Researcher: The target is a BON domain-containing protein from Ahrensia, possibly just one domain of it.

Its sequence: MVYKEPEFFGEPAGAAKGYEAKLEAQIAEALAVDGRVDAVDVEVTVTSGGHVILSGYLSQATEVQRCLDIASAVNGVENVQSHISIRVSNIVPE

The starting antibody Fv: VH: QVQLVQSGAEVKKPGASVKVSCKASGFSFGDSKLHWVRQAPGQRLEWMGWINLSGSLAIYDAKFQGRVTITRDTSASTAYMELSSLRSEDTAVYYCARLPGLRPERDVWGQGTLVTVSS VL: DIVMTQSPDSLAVSLGERATINCKSSQSLSFGPGIPDDLAWYQQKPGQPPKLLIYWAAYRLSGVPDRFSGSGSGTDFTLTISSLQAEDVAVYYCKQDDRVITFGGGTKVEIK

The predicted pose of the binder on its target:
């Protein structure tokens, strides 16, 4: 007989919230370690269905697509939308 | 109703390329990544890669890196998988699939496309 | 990459009897308390695409008969068919989804 830990995590909705929290953490980590963007002021919100909203601020408009791609690459993320604003005082227009 | 409809079977010679299409319907709300998975006769399922909703990013399994290209035409709700430098080992059924981790009830597969590479 | 190893490769079970399929991952699929392991079980019949049965290791998809159950965590996972029916003859695959997707080698279930 093989001993196994209990696998039940409550109702599917409760397990889904755990999964959403994992996605937020993984996206935040991916943004932090990328090295090509300064995402300290980017906020990550995971909504139902694996849809992600990135909000907050970036210094350069060129960083927006990079952040979207970084978040999109995380497993479980289906779609990423930008609500990011560009800081006026530090922006170099493209 | 969510459906993935793939292009028809193909017969190719070694060294050629194949491009399989996958048309999605019912994705207008909550669209997601599209994956490609193949299965050689009597063999396991092999994940090949995915493309994101916008088509800006595609990720490939290392086994196929350099030979596979996954693209997406969002205006036509269609994804494509192109595999180049075909070998007899590439004979397989190729599937497109929606494999959402957070909403697994939305898991859906295309009917499959048989690609035969005759040596 | 995470290697998924299924056992047995094939299994013959009498109608109405229990079928047990094992899947082992080369690395833990656990991410923390309250977070489900992203391990799925698929059924595939000849000429058809795979069909999802079990998600997050233990959650049965709506419409899947309750004779199918999943259990396990970390590296060791089990699919159980409590009372095998004729329509359950198929190949069963486990799948993990961490960075890349990998499938197990499959277990063919037949009637003895």

Where is the site?

Modeller: It spans a helical stretch from Glu11 to Gln26, a patch around Gly49, and a second helix and its following loop, from Gln65 to Asn79. All structures and binding outcomes here are predicted, not measured. Binder residues carry HC or LC, for heavy or light chain, and unmarked residues are the target's. Numbering is sequential along each chain.

Researcher: Is HC K33Y predicted to bind more strongly or more weakly?

Modeller: More weakly. HC Lys33 hydrogen-bonds to the backbone of Ser72, Val74 and Val77, whereas tyrosine only rests against Glu78. The pose shifts and contacts with Asp69 disappear. Lysine's amine probably suits this cluster of carbonyls as a ring cannot. The starting design remains the template.

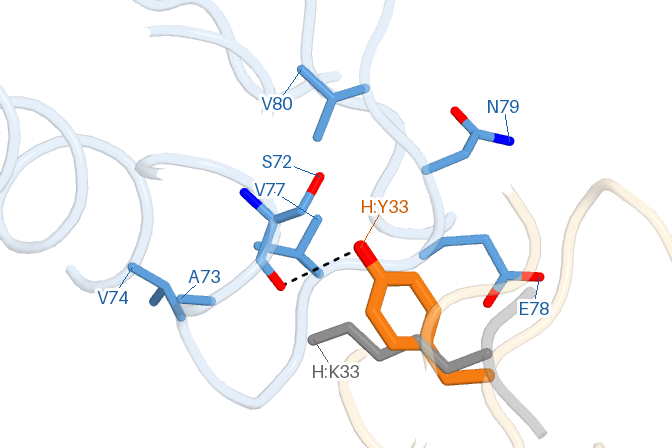
HC K33Y near Ser72, Val74, Val77 and Glu78, with the old side chain gray, the new one orange and target residues blue. Dashes in these pictures mark polar contacts in a single prediction; the text counts only contacts that most of the models share.

Researcher: Would LC Y59F be a gain or a loss for modelled binding?

Modeller: Neither, so it is not kept. Phenylalanine retains the packing on Pro12 and Ala15 and adds Glu11, suggesting the hydroxyl is dispensable.

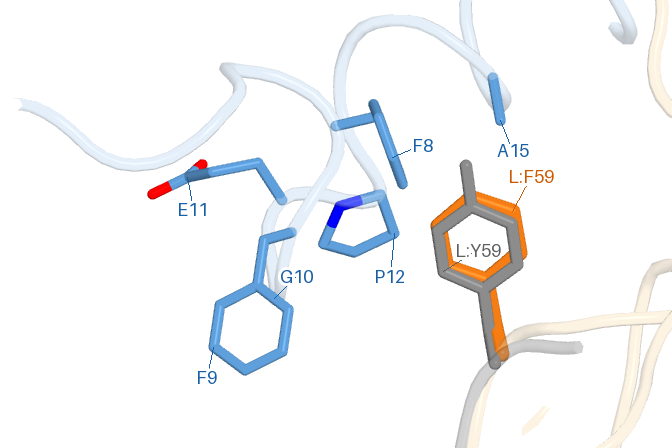
LC Y59F beside Glu11, Pro12 and Ala15.

Researcher: True or false: LC D98N would boost predicted affinity.

Modeller: False; it stays level, and the template stands. Acid and amide both merely graze Asn75, so removing the charge seems to matter little in this design.

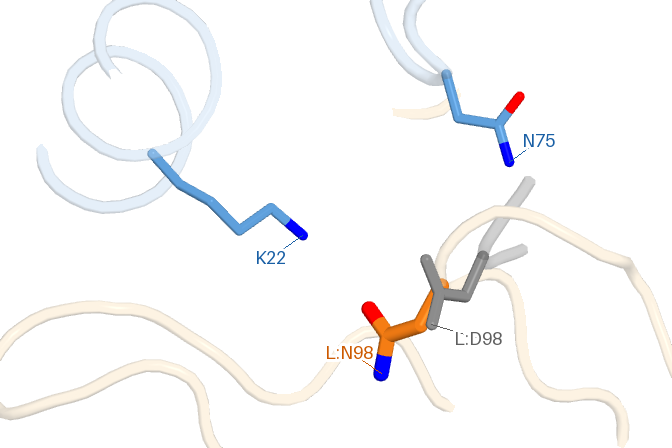
LC D98N with Lys22 and Asn75.

Researcher: Pick the word for HC L57W's computed binding: stronger or weaker?

Modeller: Weaker, so leucine stays. It lies against Asp69 and Ala73, while tryptophan keeps only Asp69, and neighbouring HC Ser56 loses its hydrogen bond to that residue. The larger ring may fit this helix surface poorly.

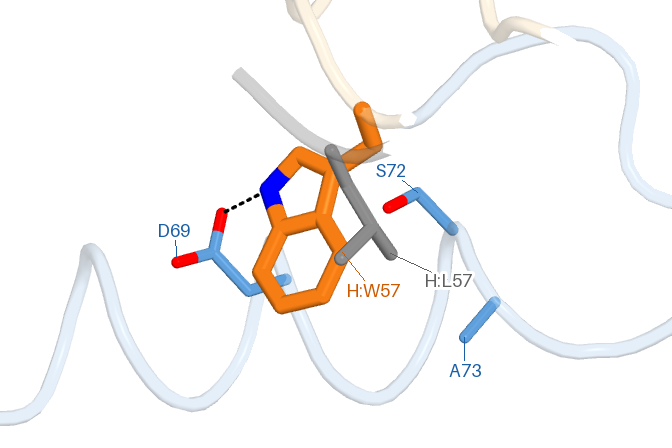
HC L57W near Asp69, Ser72 and Ala73.

Researcher: Is LC P36F a gain or a loss?

Modeller: A large predicted loss, and it is dropped. LC Pro36 nestles against Ala15 and Tyr19. The mutant cannot be placed reliably on the target, so there are no new contacts to interpret. Proline's compact ring may both fit the helix and shape CDR-L1.

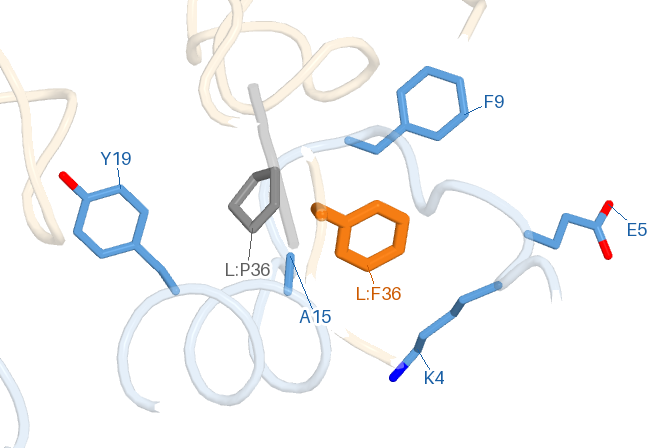
LC P36F with Phe9, Ala15 and Tyr19.

Researcher: True or false: LC I35V/V100G would raise affinity.

Modeller: True, predicted affinity goes up, and this mutant becomes the template. LC Val35 covers Gly18 and Lys22 as isoleucine does. LC Val100 only brushes Asn75, but glycine hydrogen-bonds to it through its own backbone, perhaps because it can approach more closely. LC Asp98 also gains a salt bridge with Lys22, and HC Leu102 reaches Leu23. Neither edit can be credited alone.

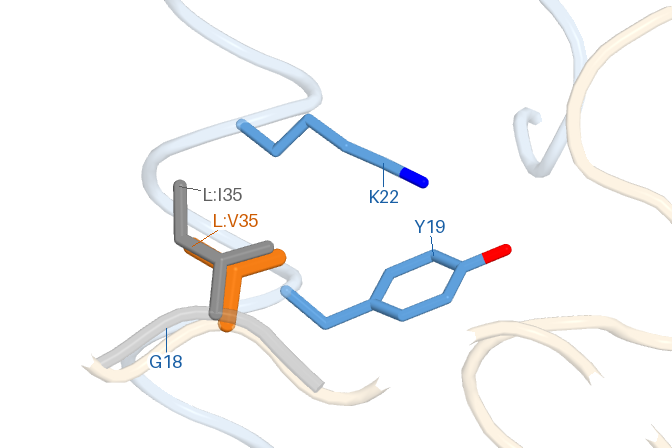
LC I35V beside Gly18, Tyr19 and Lys22.

Researcher: Stronger or weaker with LC G34M?

Modeller: Neither; predicted binding is about equal, and glycine stays. It skims Gly14, Ala15 and Gly18, while methionine skims only Gly18, so the longer side chain finds no real packing.

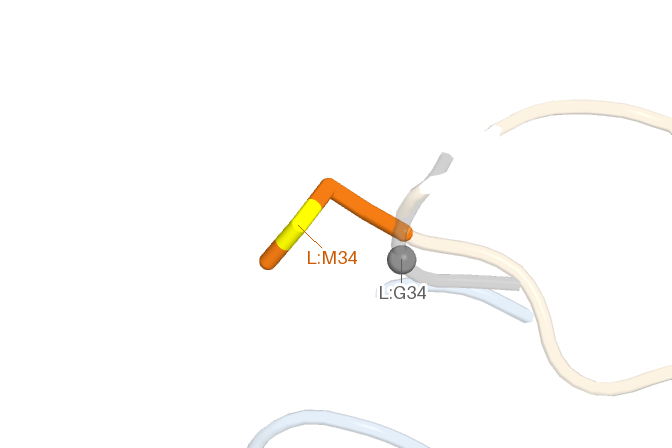
LC G34M, with no target residue close enough to draw.

Researcher: Would HC S56I help or hurt binding?

Modeller: Neither, in the prediction, so the template is unchanged. Serine hydrogen-bonds to Gln65 and Asp69, isoleucine makes no lasting contact, and HC Leu57 slips off Ala73. The contacts don't explain why these losses cost so little.

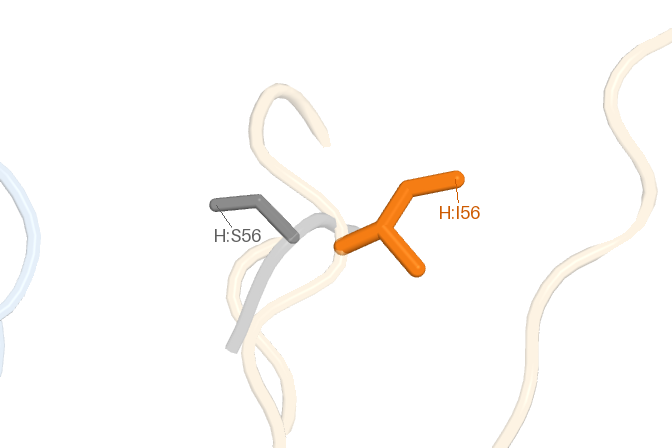
HC S56I, with the old binder laid onto the new pose and no target residue near enough to draw.

Researcher: True or false: HC G101R/L102I would tighten binding.

Modeller: False; predicted affinity falls sharply, and both edits are discarded. HC Gly101 hardly meets the target. Arginine hydrogen-bonds to Tyr19, Gln26 and the Asn75 backbone, but brings its positive charge close to Lys22. HC Ile102 keeps leucine's contacts with Tyr19 and Leu23 while losing Glu20 and Gly50, and the pose shifts. Crowding and repulsion may outweigh the new bonds, though the two edits' effects cannot be separated.

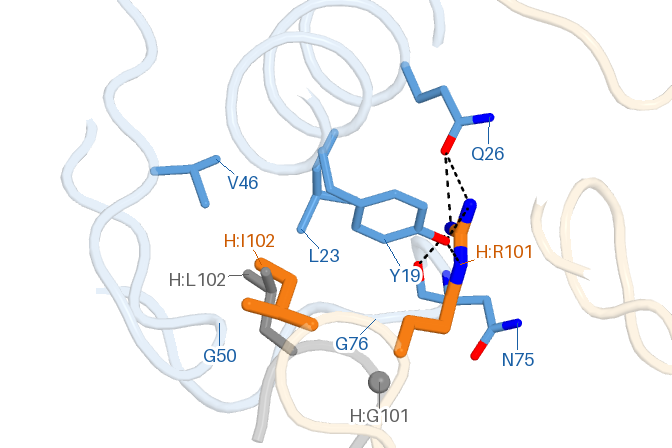
HC G101R/L102I among Tyr19, Leu23, Gln26 and Asn75.

Researcher: Which word fits HC S54T, stronger or weaker?

Modeller: Neither; modelled binding is much the same, and serine stays. Neither small hydroxyl side chain holds a steady contact with the target.

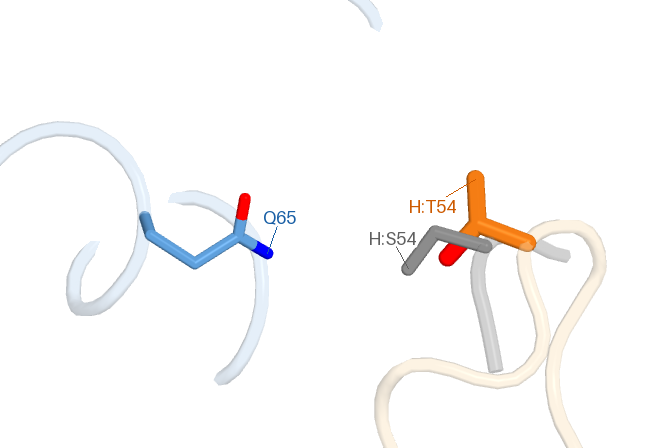
HC S54T with Gln65.

Researcher: Would HC G30S/L102V be a gain or a loss?

Modeller: Neither one is predicted, so the template holds. HC residue 30 just brushes Asn79 either way. Valine keeps leucine's packing on Tyr19, Glu20 and Gly50, trading Leu23 for Gly49. Contacts with Glu78 and Gln26 lapse elsewhere, yet a smaller aliphatic side chain appears adequate here.

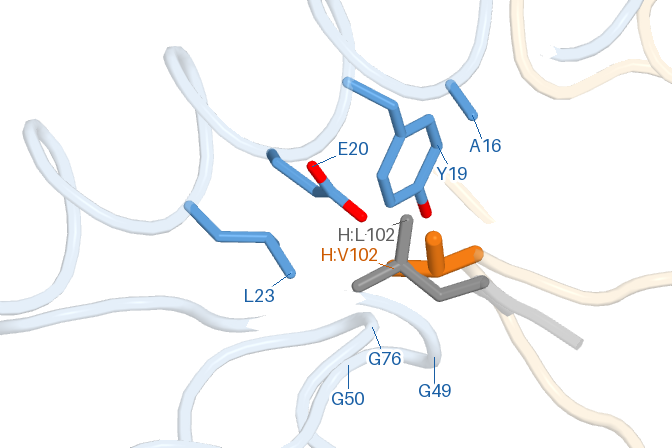
HC L102V near Tyr19, Glu20, Leu23, Gly49 and Gly50.

Researcher: True or false: HC R103Q/LC W56M would increase affinity.

Modeller: False; computed affinity stays level despite a shifted pose, and neither edit is kept. Glutamine rests on Gly49 as arginine does. Methionine loses tryptophan's contact with Ala16 but still covers Ala15 and Tyr19, so a flexible nonpolar chain can apparently stand in for the ring.

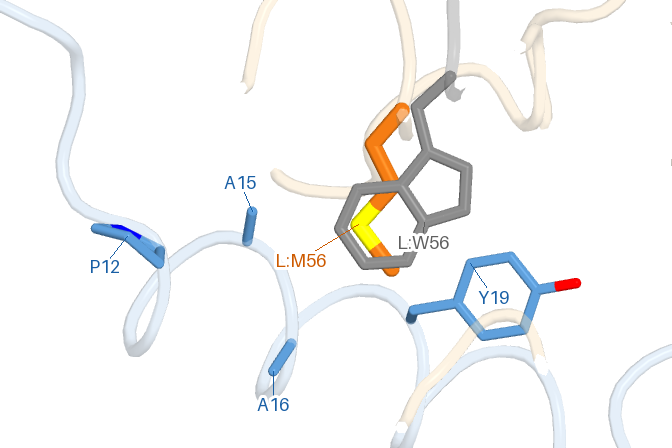
LC W56M beside Ala15, Ala16 and Tyr19.

Researcher: Does HC G101A make binding stronger or weaker?

Modeller: Stronger, by prediction, and it becomes the template. Glycine only grazes Tyr19 and Glu78, whereas alanine packs against Tyr19, although HC Leu102 lets go of Leu23. The methyl group plausibly fills a small gap beside the ring and may also steady the loop.

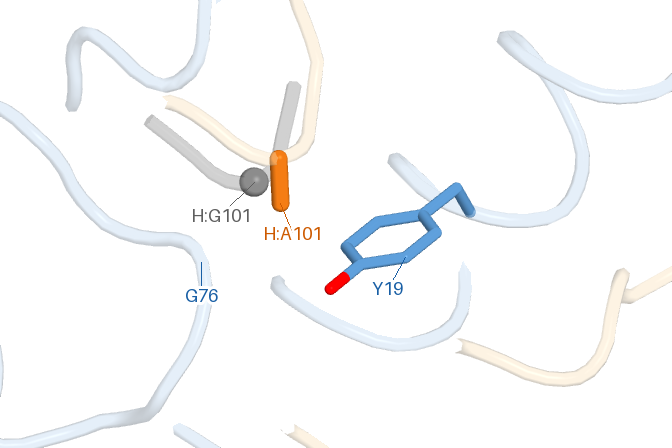
HC G101A with Tyr19 and Gly76.

Researcher: Gain or loss for HC S28N?

Modeller: Neither for predicted binding, so serine stays. This CDR-H1 position makes no consistent target contact with either polar side chain.

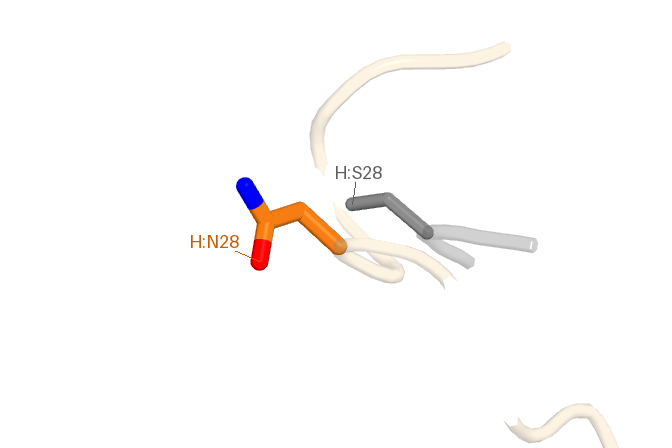
HC S28N, with no target residue within drawing range.

Researcher: True or false: HC L53G/A101G would improve affinity.

Modeller: False; predicted affinity is about level, and the template keeps both residues. HC residue 53 has no stable contact before or after. Restoring HC Gly101 removes alanine's packing on Tyr19, and HC Trp50 loses Ser72. The contacts don't explain why undoing the earlier gain costs nothing evident in this pair, so alanine's advantage deserves some caution.

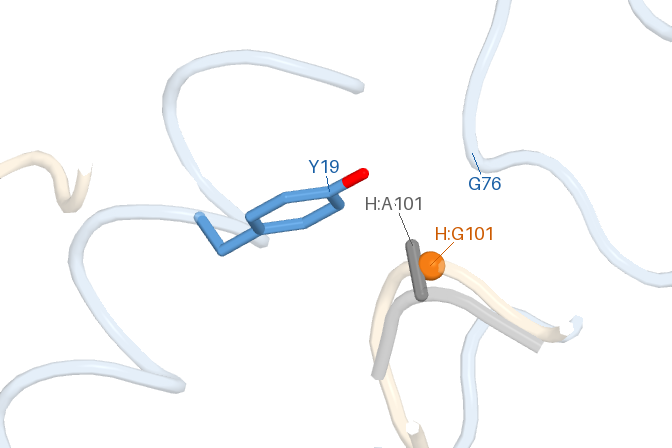
HC A101G with Tyr19 and Gly76.

Researcher: Pick one for HC W50V/P100A: stronger or weaker?

Modeller: Far weaker in the prediction, so the pair is dropped. HC Trp50 lies across Ser72 and Ala73, and valine holds neither. HC residue 100 stays at the fringe of Glu78, while LC Asp97 loses its backbone hydrogen bond to Asn75. Losing the broad ring is a plausible cause, but replacing proline could also alter CDR-H3.

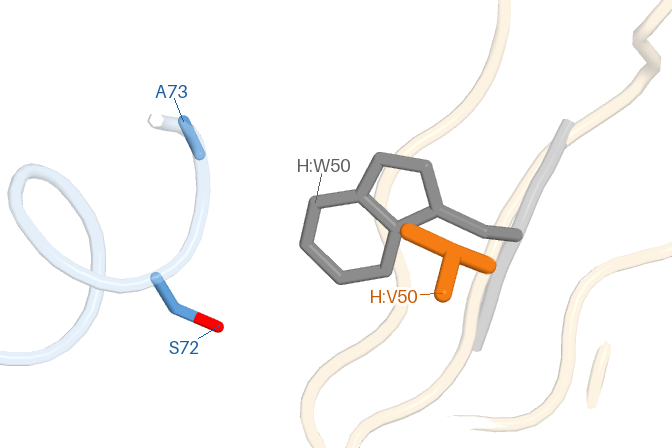
HC W50V beside Ser72 and Ala73.

Researcher: Would LC D97T be a gain or a loss?

Modeller: Neither; expected binding is similar, and aspartate stays. Threonine gives up its side-chain and backbone hydrogen bonds to Asn75. LC Gly100 loses its bond too, while LC Asp98 swaps the Lys22 salt bridge for a backbone bond to Asn75, which may partly compensate.

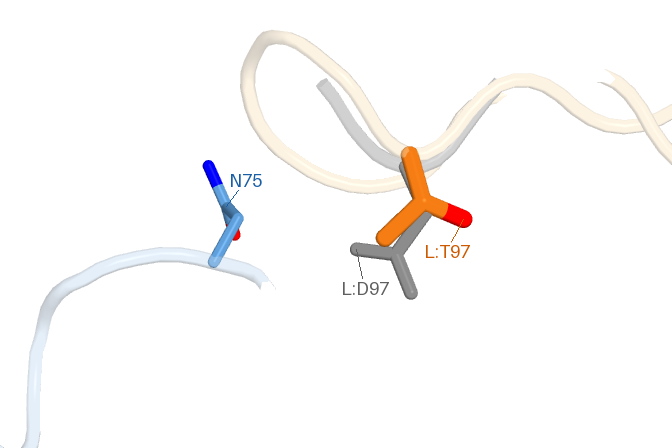
LC D97T next to Asn75.

Researcher: Which design is best overall?

Modeller: The one carrying LC I35V/V100G and HC G101A. It is predicted to bind far better than the start, with a confidently modelled interface.

Its sequence: VH: QVQLVQSGAEVKKPGASVKVSCKASGFSFGDSKLHWVRQAPGQRLEWMGWINLSGSLAIYDAKFQGRVTITRDTSASTAYMELSSLRSEDTAVYYCARLPALRPERDVWGQGTLVTVSS VL: DIVMTQSPDSLAVSLGERATINCKSSQSLSFGPGVPDDLAWYQQKPGQPPKLLIYWAAYRLSGVPDRFSGSGSGTDFTLTISSLQAEDVAVYYCKQDDRGITFGGGTKVEIK

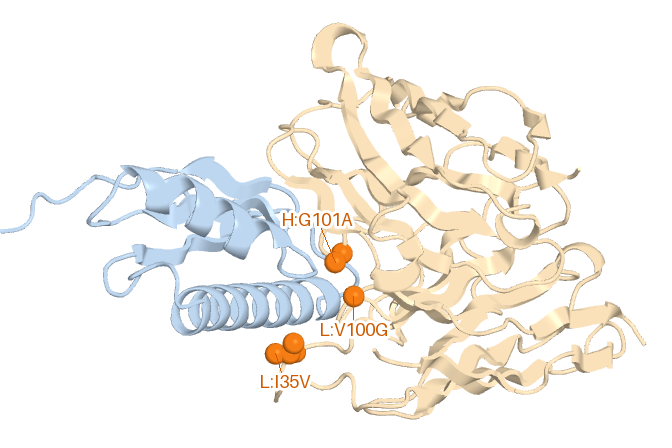
The final complex, with the target pale blue, the binder pale orange and side chains that differ from the start as orange spheres.

Researcher: What does this target want from a binder?

Modeller: Around Tyr19, the predictions favor close nonpolar packing from LC Pro36, a small HC Ala101, an aliphatic residue at HC 102, and tryptophan or methionine at LC 56. LC Asp38 hydrogen-bonds to Tyr19 and LC Phe31 covers Lys22 and Gln26, though no mutant tests either.

Along the second helix and its loop, they favor HC Lys33 as a donor to the backbone, with HC Trp50 and HC Leu57 against the helix. LC Gly100, paired with LC Val35, adds a backbone bond to Asn75.

They give little reward for edits at the rim. They argue against bulky aromatic replacements at HC 33, HC 57 and LC 36, and against the pairs HC G101R/L102I and HC W50V/P100A, which respectively bring a positive charge near Lys22 and strip the ring from Ser72 and Ala73.